Side-chain requirements for a minibinder against a phage tail tube protein

A binder that lies across exposed beta strands has to cover their nonpolar side chains while compensating nearby charges and backbone groups for the water they lose. This site on the phage tail tube protein from Hyphomicrobiales posed that problem for a helical minibinder of 71 residues. All structures and binding outcomes described here were computed from models rather than measured.

Target sequence: MAGKDFGGQIRLRLSNGTSLSLRGTMTLKTTGRVVEAIRNQDGSIDRVSTLAPYGWEITCKDDGQDFEALLKADRFDATFIEDDNGKSHYYTRAFFVGDTSINRMNGEVSGLGGAAETYKSKG

Starting binder sequence: SLKYKYRKAIANIPDSYVQLLLYYALFWPENLSEGTIRQIRRKIRREAKDKPKVLKKAMDLFDEMVKDLRQ

Here is the predicted structure of the unmutated complex.
Amino acid sequence: MAGKDFGGQIRLRLSNGTSLSLRGTMTLKTTGRVVEAIRNQDGSIDRVSTLAPYGWEITCKDDGQDFEALLKADRFDATFIEDDNGKSHYYTRAFFVGDTSINRMNGEVSGLGGAAETYKSKG
Amino acid sequence: SLKYKYRKAIANIPDSYVQLLLYYALFWPENLSEGTIRQIRRKIRREAKDKPKVLKKAMDLFDEMVKDLRQ
């Protein structure tokens, strides 16, 4: 499934109405729970679970959007829409960070990372 | 692991968005350029500007965590 829609479009909508046209495969960093066993001095075992946030790394088309404003924005909700099947990915309480760079040869903006607290899909 | 060292400290910060910012740094340290570090600091300051104890705790923790993660 990943990469089969390589030339297809995924659109990103923010709660303020801003839209981005994504390029290539969107990388979703899934929530990973790491359960590790720790042996205590008395011989007992503790278990520790670490919750990871929902994250992404995206590349998008440079259509003149204000990427500095996106990086500065406070928390927002984000929807990723896959054009070919209409499936939506909903993220809440999200942010963008990163050192964005523009590749003048292909008109792409890269280095746009982010994370969110919750995720749901509809499709 | 560093995830063990910092997990409980982050969970004790009483602001879920500040926790998210700190968890981002903990789980994706490969993304921590100087620019990204500045952006995360700015977001923490903005979120916690009216909560000085939360702000100090979060910034001290973030600075310590970044130092460890870059080693």

Each round mutated the parent, meaning the best binder up to that point. In round 1, Y24->R replaced a helix 2 tyrosine that rested on target F95 and V97. Carrying this mutation, the binder was predicted to bind far worse than the parent. No reliable pose emerged, but a charged group probably suited these nonpolar strand residues poorly.

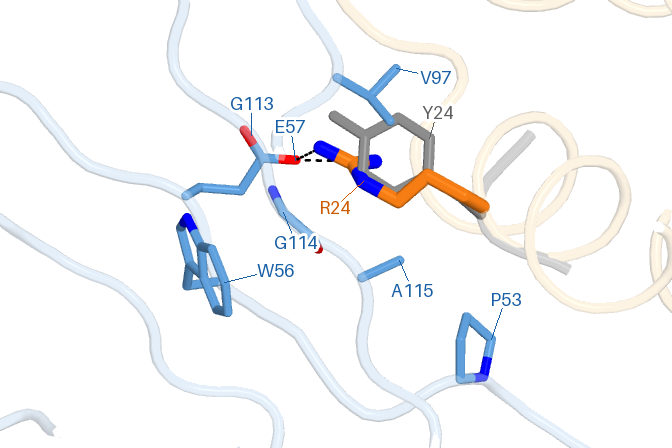
Y24->R near target P53, E57 and V97, with the old side chain gray, the new one orange and target residues blue. Throughout, dashed lines are the polar contacts of just the one model drawn; only those that persist from model to model count as bonds in the text.

Round 2 tested K43->D in helix 3, where the lysine hydrogen-bonded to the backbone of target L71, A73 and F96 and lay against F95 and V97. Predicted binding strength was far lower than for the parent. The variant could not be placed with confidence. Aspartate is short and cannot donate hydrogen bonds to backbone carbonyls, which likely explains the loss.

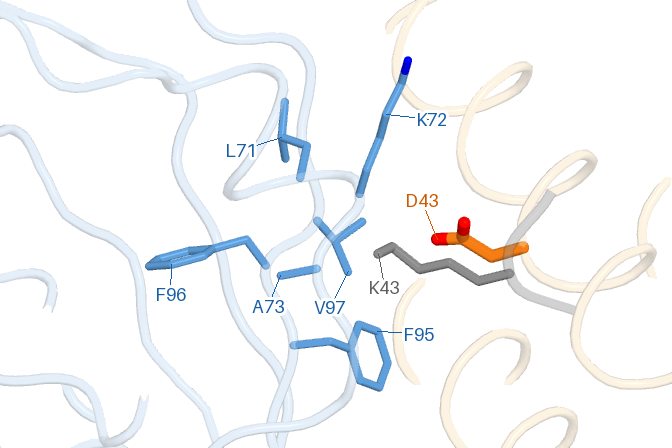
K43->D beside target L71, A73 and F96.

Round 3 combined S16->L/F27->Q in helix 2. The serine hydrogen-bonded to target E117, and the phenylalanine covered target T50, A52 and P53. Judged against the parent, the variant's modelled hold on the target was far looser. Its pose was uncertain, and either a lost hydrogen bond or lost ring packing could have been responsible.

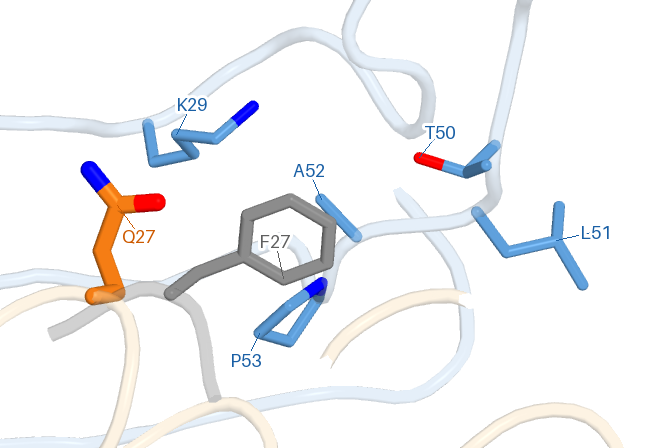
F27->Q beside target T50, A52 and P53.

In round 4, L21->E/I40->L changed a helix 2 leucine that touched target F95 and a helix 3 isoleucine that grazed target V97. With both mutations, the binder was predicted to bind far worse than the parent. No dependable structure resulted. Burying a carboxylate against a phenyl ring was a plausible cost, although the two mutations were not separated.

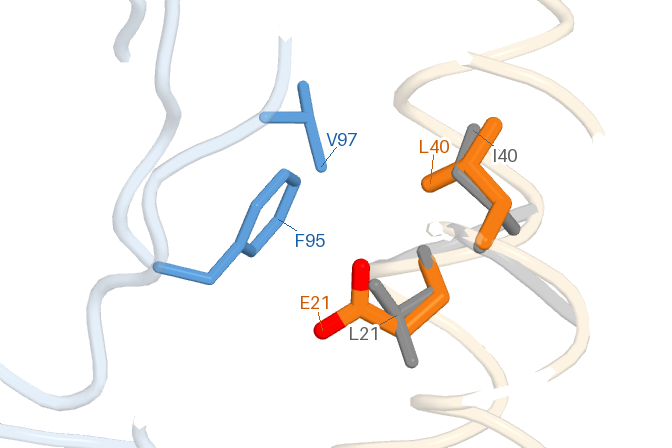
L21->E/I40->L laid onto the parent's pose, with target F95 and V97.

Round 5 introduced Q39->M in helix 3, where glutamine leaned on target V97 and hydrogen-bonded to the backbone of target G98. Computed binding strength appeared lower than for the parent. The new contacts were unresolved, but methionine offers similar length without the amide, suggesting that the hydrogen bond mattered.

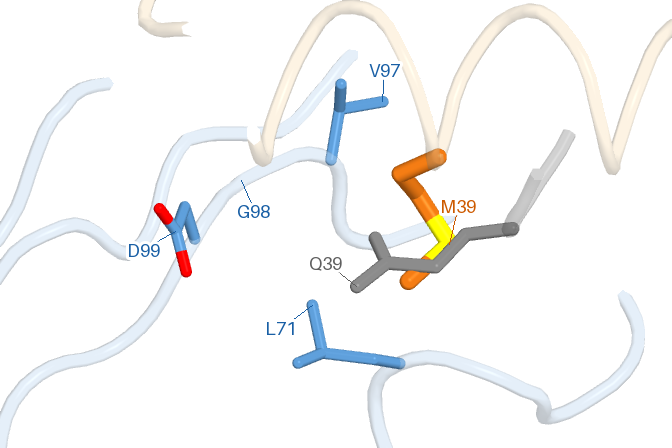
Q39->M near target V97, G98 and D99.

Round 6 made the single mutation I40->T, at the isoleucine that only brushed target V97. Relative to the parent, the predicted hold was much looser. No clear pose was found, and so slight a contact does not explain the result. The isoleucine may instead have supported the packing of the binder's own helices.

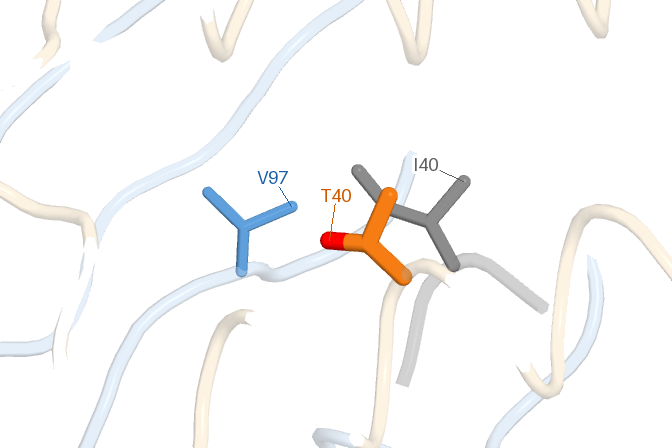
I40->T beside target V97.

Round 7 paired L20->F/G35->Y. The helix 2 leucine nestled among target P53, F95, A115, A116 and E117, while the helix 3 glycine scarcely reached target D99. Carrying the pair, the binder was expected to bind far worse than the parent. Its placement was unreliable. Both mutations added bulky rings, and either might have crowded the interface.

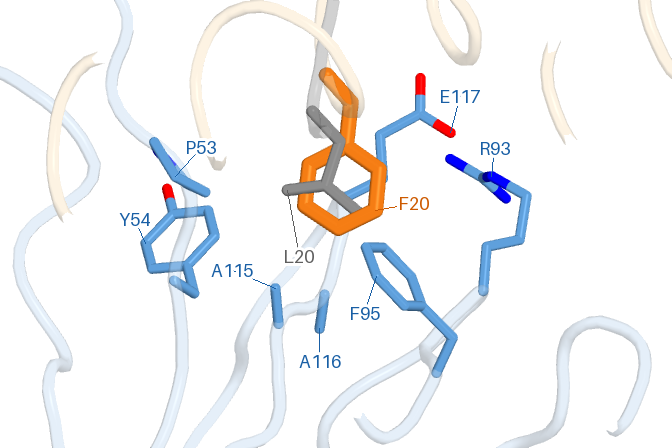
L20->F among target P53, F95, A115 and E117.

In round 8, W28->D replaced a loop tryptophan that lay over target K29, P53 and G55. Modelled binding strength fell far below that of the parent. No trustworthy pose was available, but the new negative charge may have been repelled by nearby target E57 or been costly to shield from water.

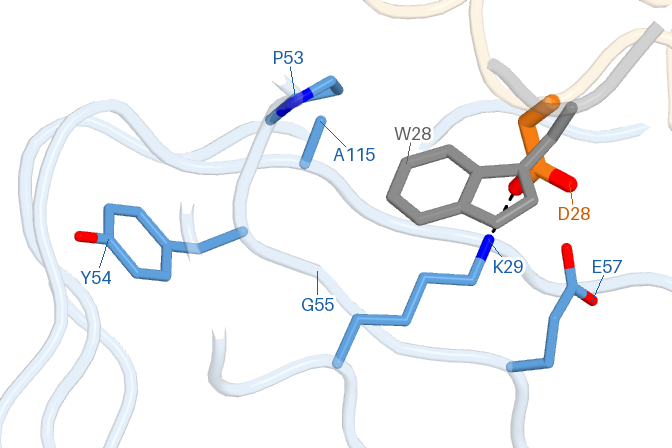
W28->D near target K29, P53 and E57.

Round 9 tested Y4->H/N31->D. The helix 1 tyrosine contacted target E36 and I38, and the loop asparagine lightly touched target E57. Against the parent, the variant's computed hold was far looser. Its contacts could not be assigned. Aspartate near a glutamate may have been repulsive, though the smaller ring at binder position 4 could also have contributed.

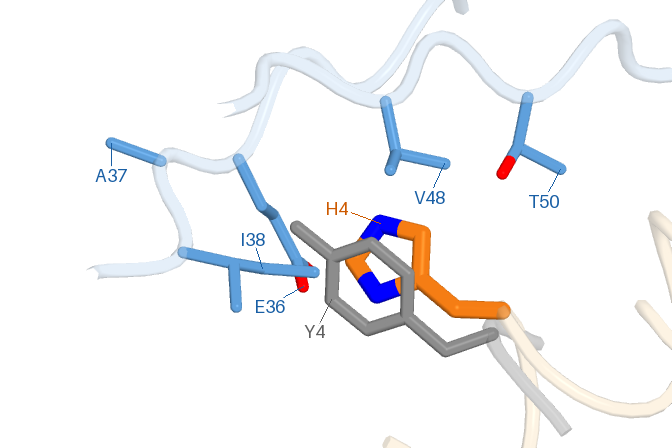
Y4->H laid onto the parent's pose, with target E36, I38 and V48.

In round 10, Y24->W/R42->K altered the tyrosine on target F95 and V97 and a helix 3 arginine in marginal contact with target K72. The resulting binder was predicted to bind far worse than the parent. It had no well-defined pose. The larger indole may not have fitted the tyrosine's space, but an effect of the lysine could not be excluded.

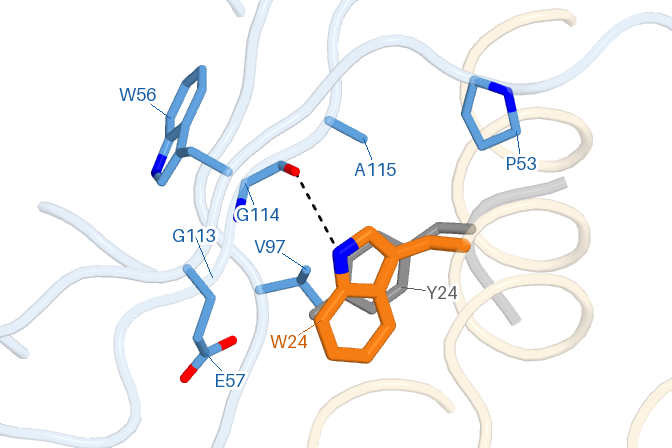
Y24->W near target E57, V97 and A115.

Round 11 combined L20->M/K43->Y, changing the leucine seated between target P53 and F95 and the lysine bonded to the target backbone at L71, A73 and F96. Predicted binding strength was much lower than for the parent. The geometry remained uncertain. Tyrosine, like aspartate, probably could not reproduce the lysine's hydrogen bonds, and the methionine's share was unknown.

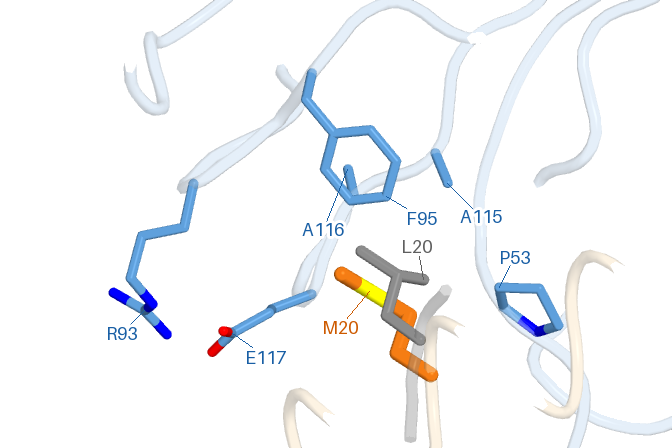
L20->M among target P53, F95 and A115.

Round 12 tried Q39->V at the glutamine that contacted target V97 and the G98 backbone. Compared with the parent, the modelled hold was looser. No secure pose was obtained. Both a long and a short nonpolar replacement had now lost ground, consistent with a role for the amide.

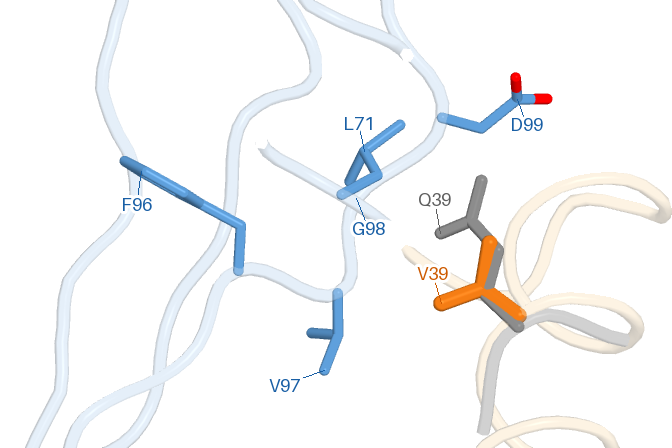
Q39->V near target V97 and G98.

In round 13, S16->E/L20->K replaced the serine bonded to target E117 and the leucine that covered target P53, F95 and A115. Bearing these mutations, the binder was predicted to bind far worse than the parent. It could not be positioned reliably. An acid facing an acid and a lysine in a nonpolar hollow were both plausible penalties.

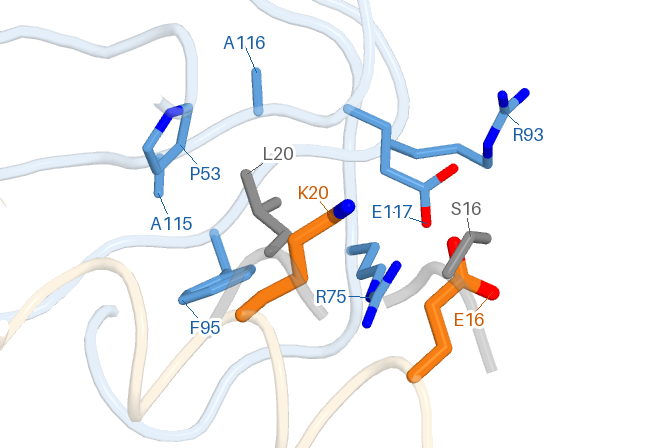
S16->E/L20->K near target P53, F95 and E117.

Round 14 tested S16->R/F27->Q, again changing the serine at target E117 and the ring on target T50, A52 and P53. Computed binding strength seemed lower than for the parent. The pose was unresolved, but the drop was smaller than with S16->L/F27->Q. Arginine therefore appeared better tolerated than leucine here, perhaps through attraction to target E117.

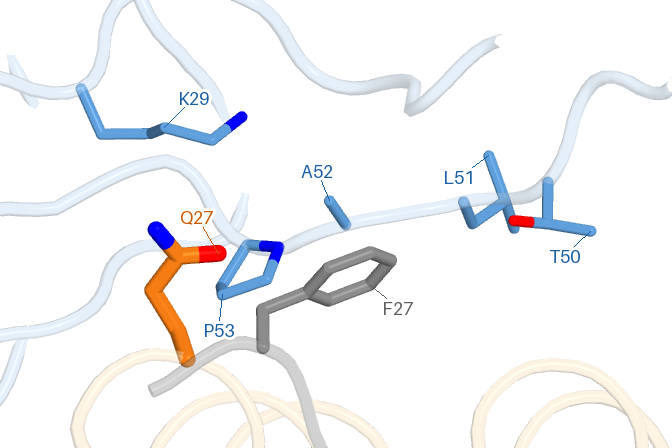
F27->Q near target T50, L51 and P53.

Round 15 introduced K3->R/G35->N. The helix 1 lysine had no persistent target contact, and the glycine only skirted target D99. Judged against the parent, the variant's predicted hold was firmer, and it became the new parent. Binder N35 hydrogen-bonded to target D99, while binder R3 still had no steady partner on the target. Binder K43 also gained contact with target D74 and lost its bond to the target F96 backbone. An amide reaching an acidic loop residue was the most direct explanation, although neither mutation was tested alone.

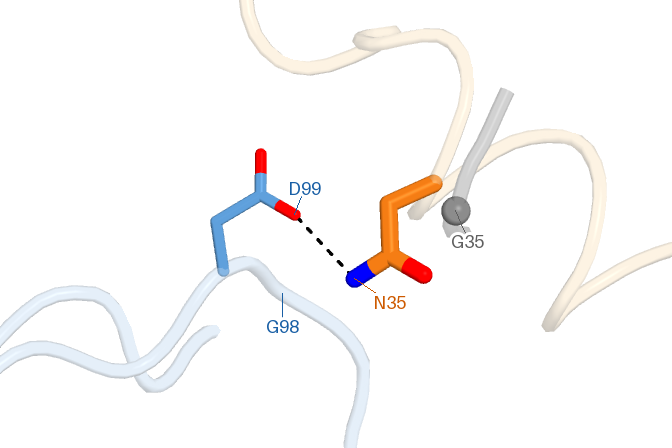
G35->N beside target G98 and D99.

In round 16, Y4->K/R7->L changed two helix 1 residues that, in the new parent, only grazed target E36 and T50, respectively. Carrying both, the binder was predicted to bind worse than the parent. Binder K4 and L7 settled against those same residues, binder Y24 reached target A115, and binder K43 regained its bond to target F96. However, binder Y17 lost its packing and hydrogen bond with target D74 and its bond to the target R75 backbone, which may have outweighed the gains.

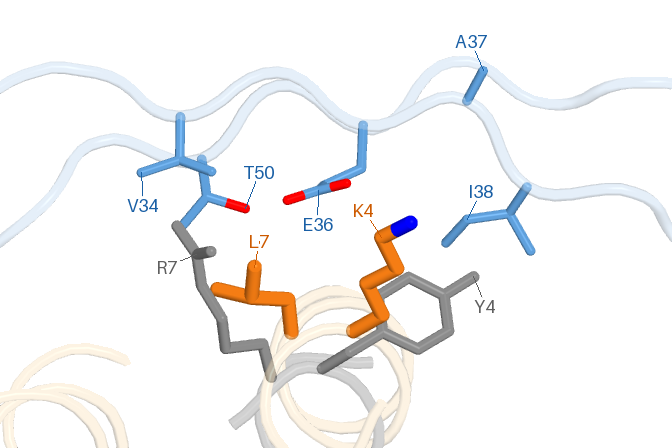
Y4->K/R7->L near target V34, E36 and T50.

Round 17 made R7->M alone, replacing the arginine at the edge of target T50. Modelled binding strength was lower than for the parent. The methionine spread over target V34, E36, V48 and S49, and binder Y23, Y24 and K43 gained contacts. Yet binder Y17 lost hydrogen bonds to target D74 and the backbone of R75 and A94. Closer packing by helix 1 may have shifted the binder at the expense of these polar contacts.

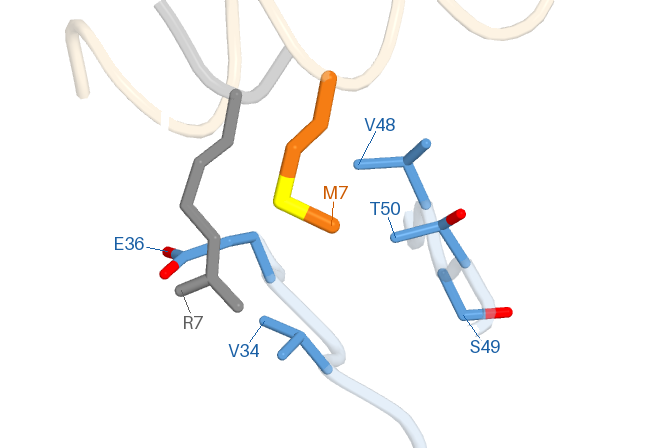
R7->M beside target V34, E36, V48 and S49.

Round 18 tested W28->N at the loop tryptophan lying on target K29, P53 and G55. Set against the parent, the computed hold was firmer, and the mutation was kept. Binder N28 hydrogen-bonded to target K29, and binder Y24 shifted its packing from target G114 to A115. The large ring thus appeared dispensable. The contrast with similarly sized aspartate suggested that charge had been the liability in round 8, although the parents differed.

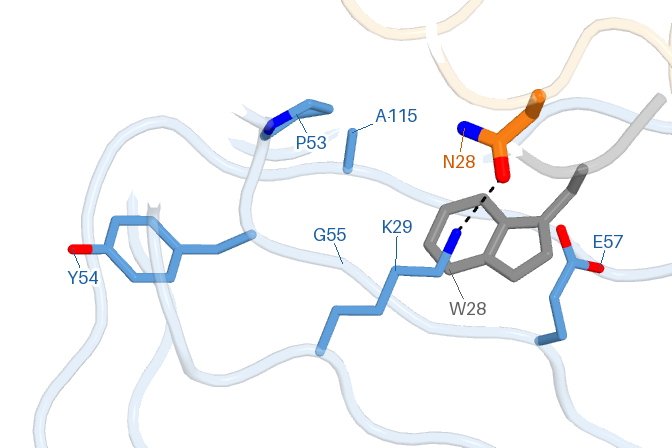
W28->N near target K29, P53 and E57.

The best design overall carried K3->R/W28->N/G35->N. It was predicted to bind far better than the starting design, and its interface was modelled with confidence.

Final binder sequence: SLRYKYRKAIANIPDSYVQLLLYYALFNPENLSENTIRQIRRKIRREAKDKPKVLKKAMDLFDEMVKDLRQ

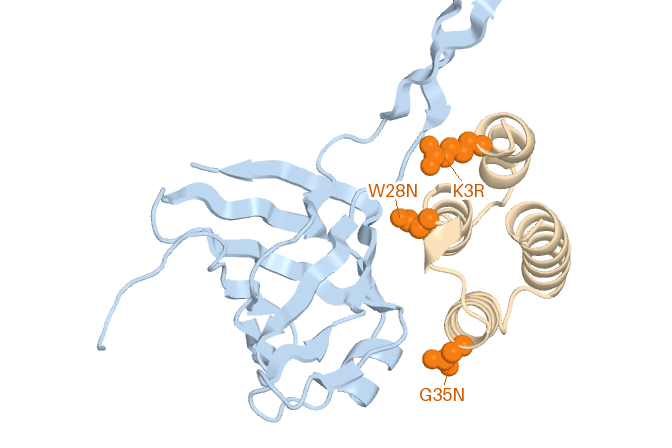
The final complex, with the target pale blue, the binder pale orange and the side chains changed by K3->R/W28->N/G35->N as orange spheres.

Taken together, the predictions favored a closely fitted nonpolar center, with binder L20, L21, Y24 and F27 covering the surface around target P53, F95, V97 and A115. Only Y24 among these was mutated alone, so the case for the others rested on contacts and paired mutations. Isoleucine was also preferred at binder position 40, despite its slight contact.

Around that center, the predictions favored side chains that donate hydrogen bonds: binder K43 and Q39 to the target backbone, S16 to target E117, and Y17 around target D74. Neutral amides suited binder positions 28 and, less certainly, 35, facing target K29 and D99. The models argued against charge or extra bulk in the center, acids at binder positions 28 and 43, nonpolar replacements for Q39, and added helix 1 packing that came with the loss of the Y17 hydrogen bonds.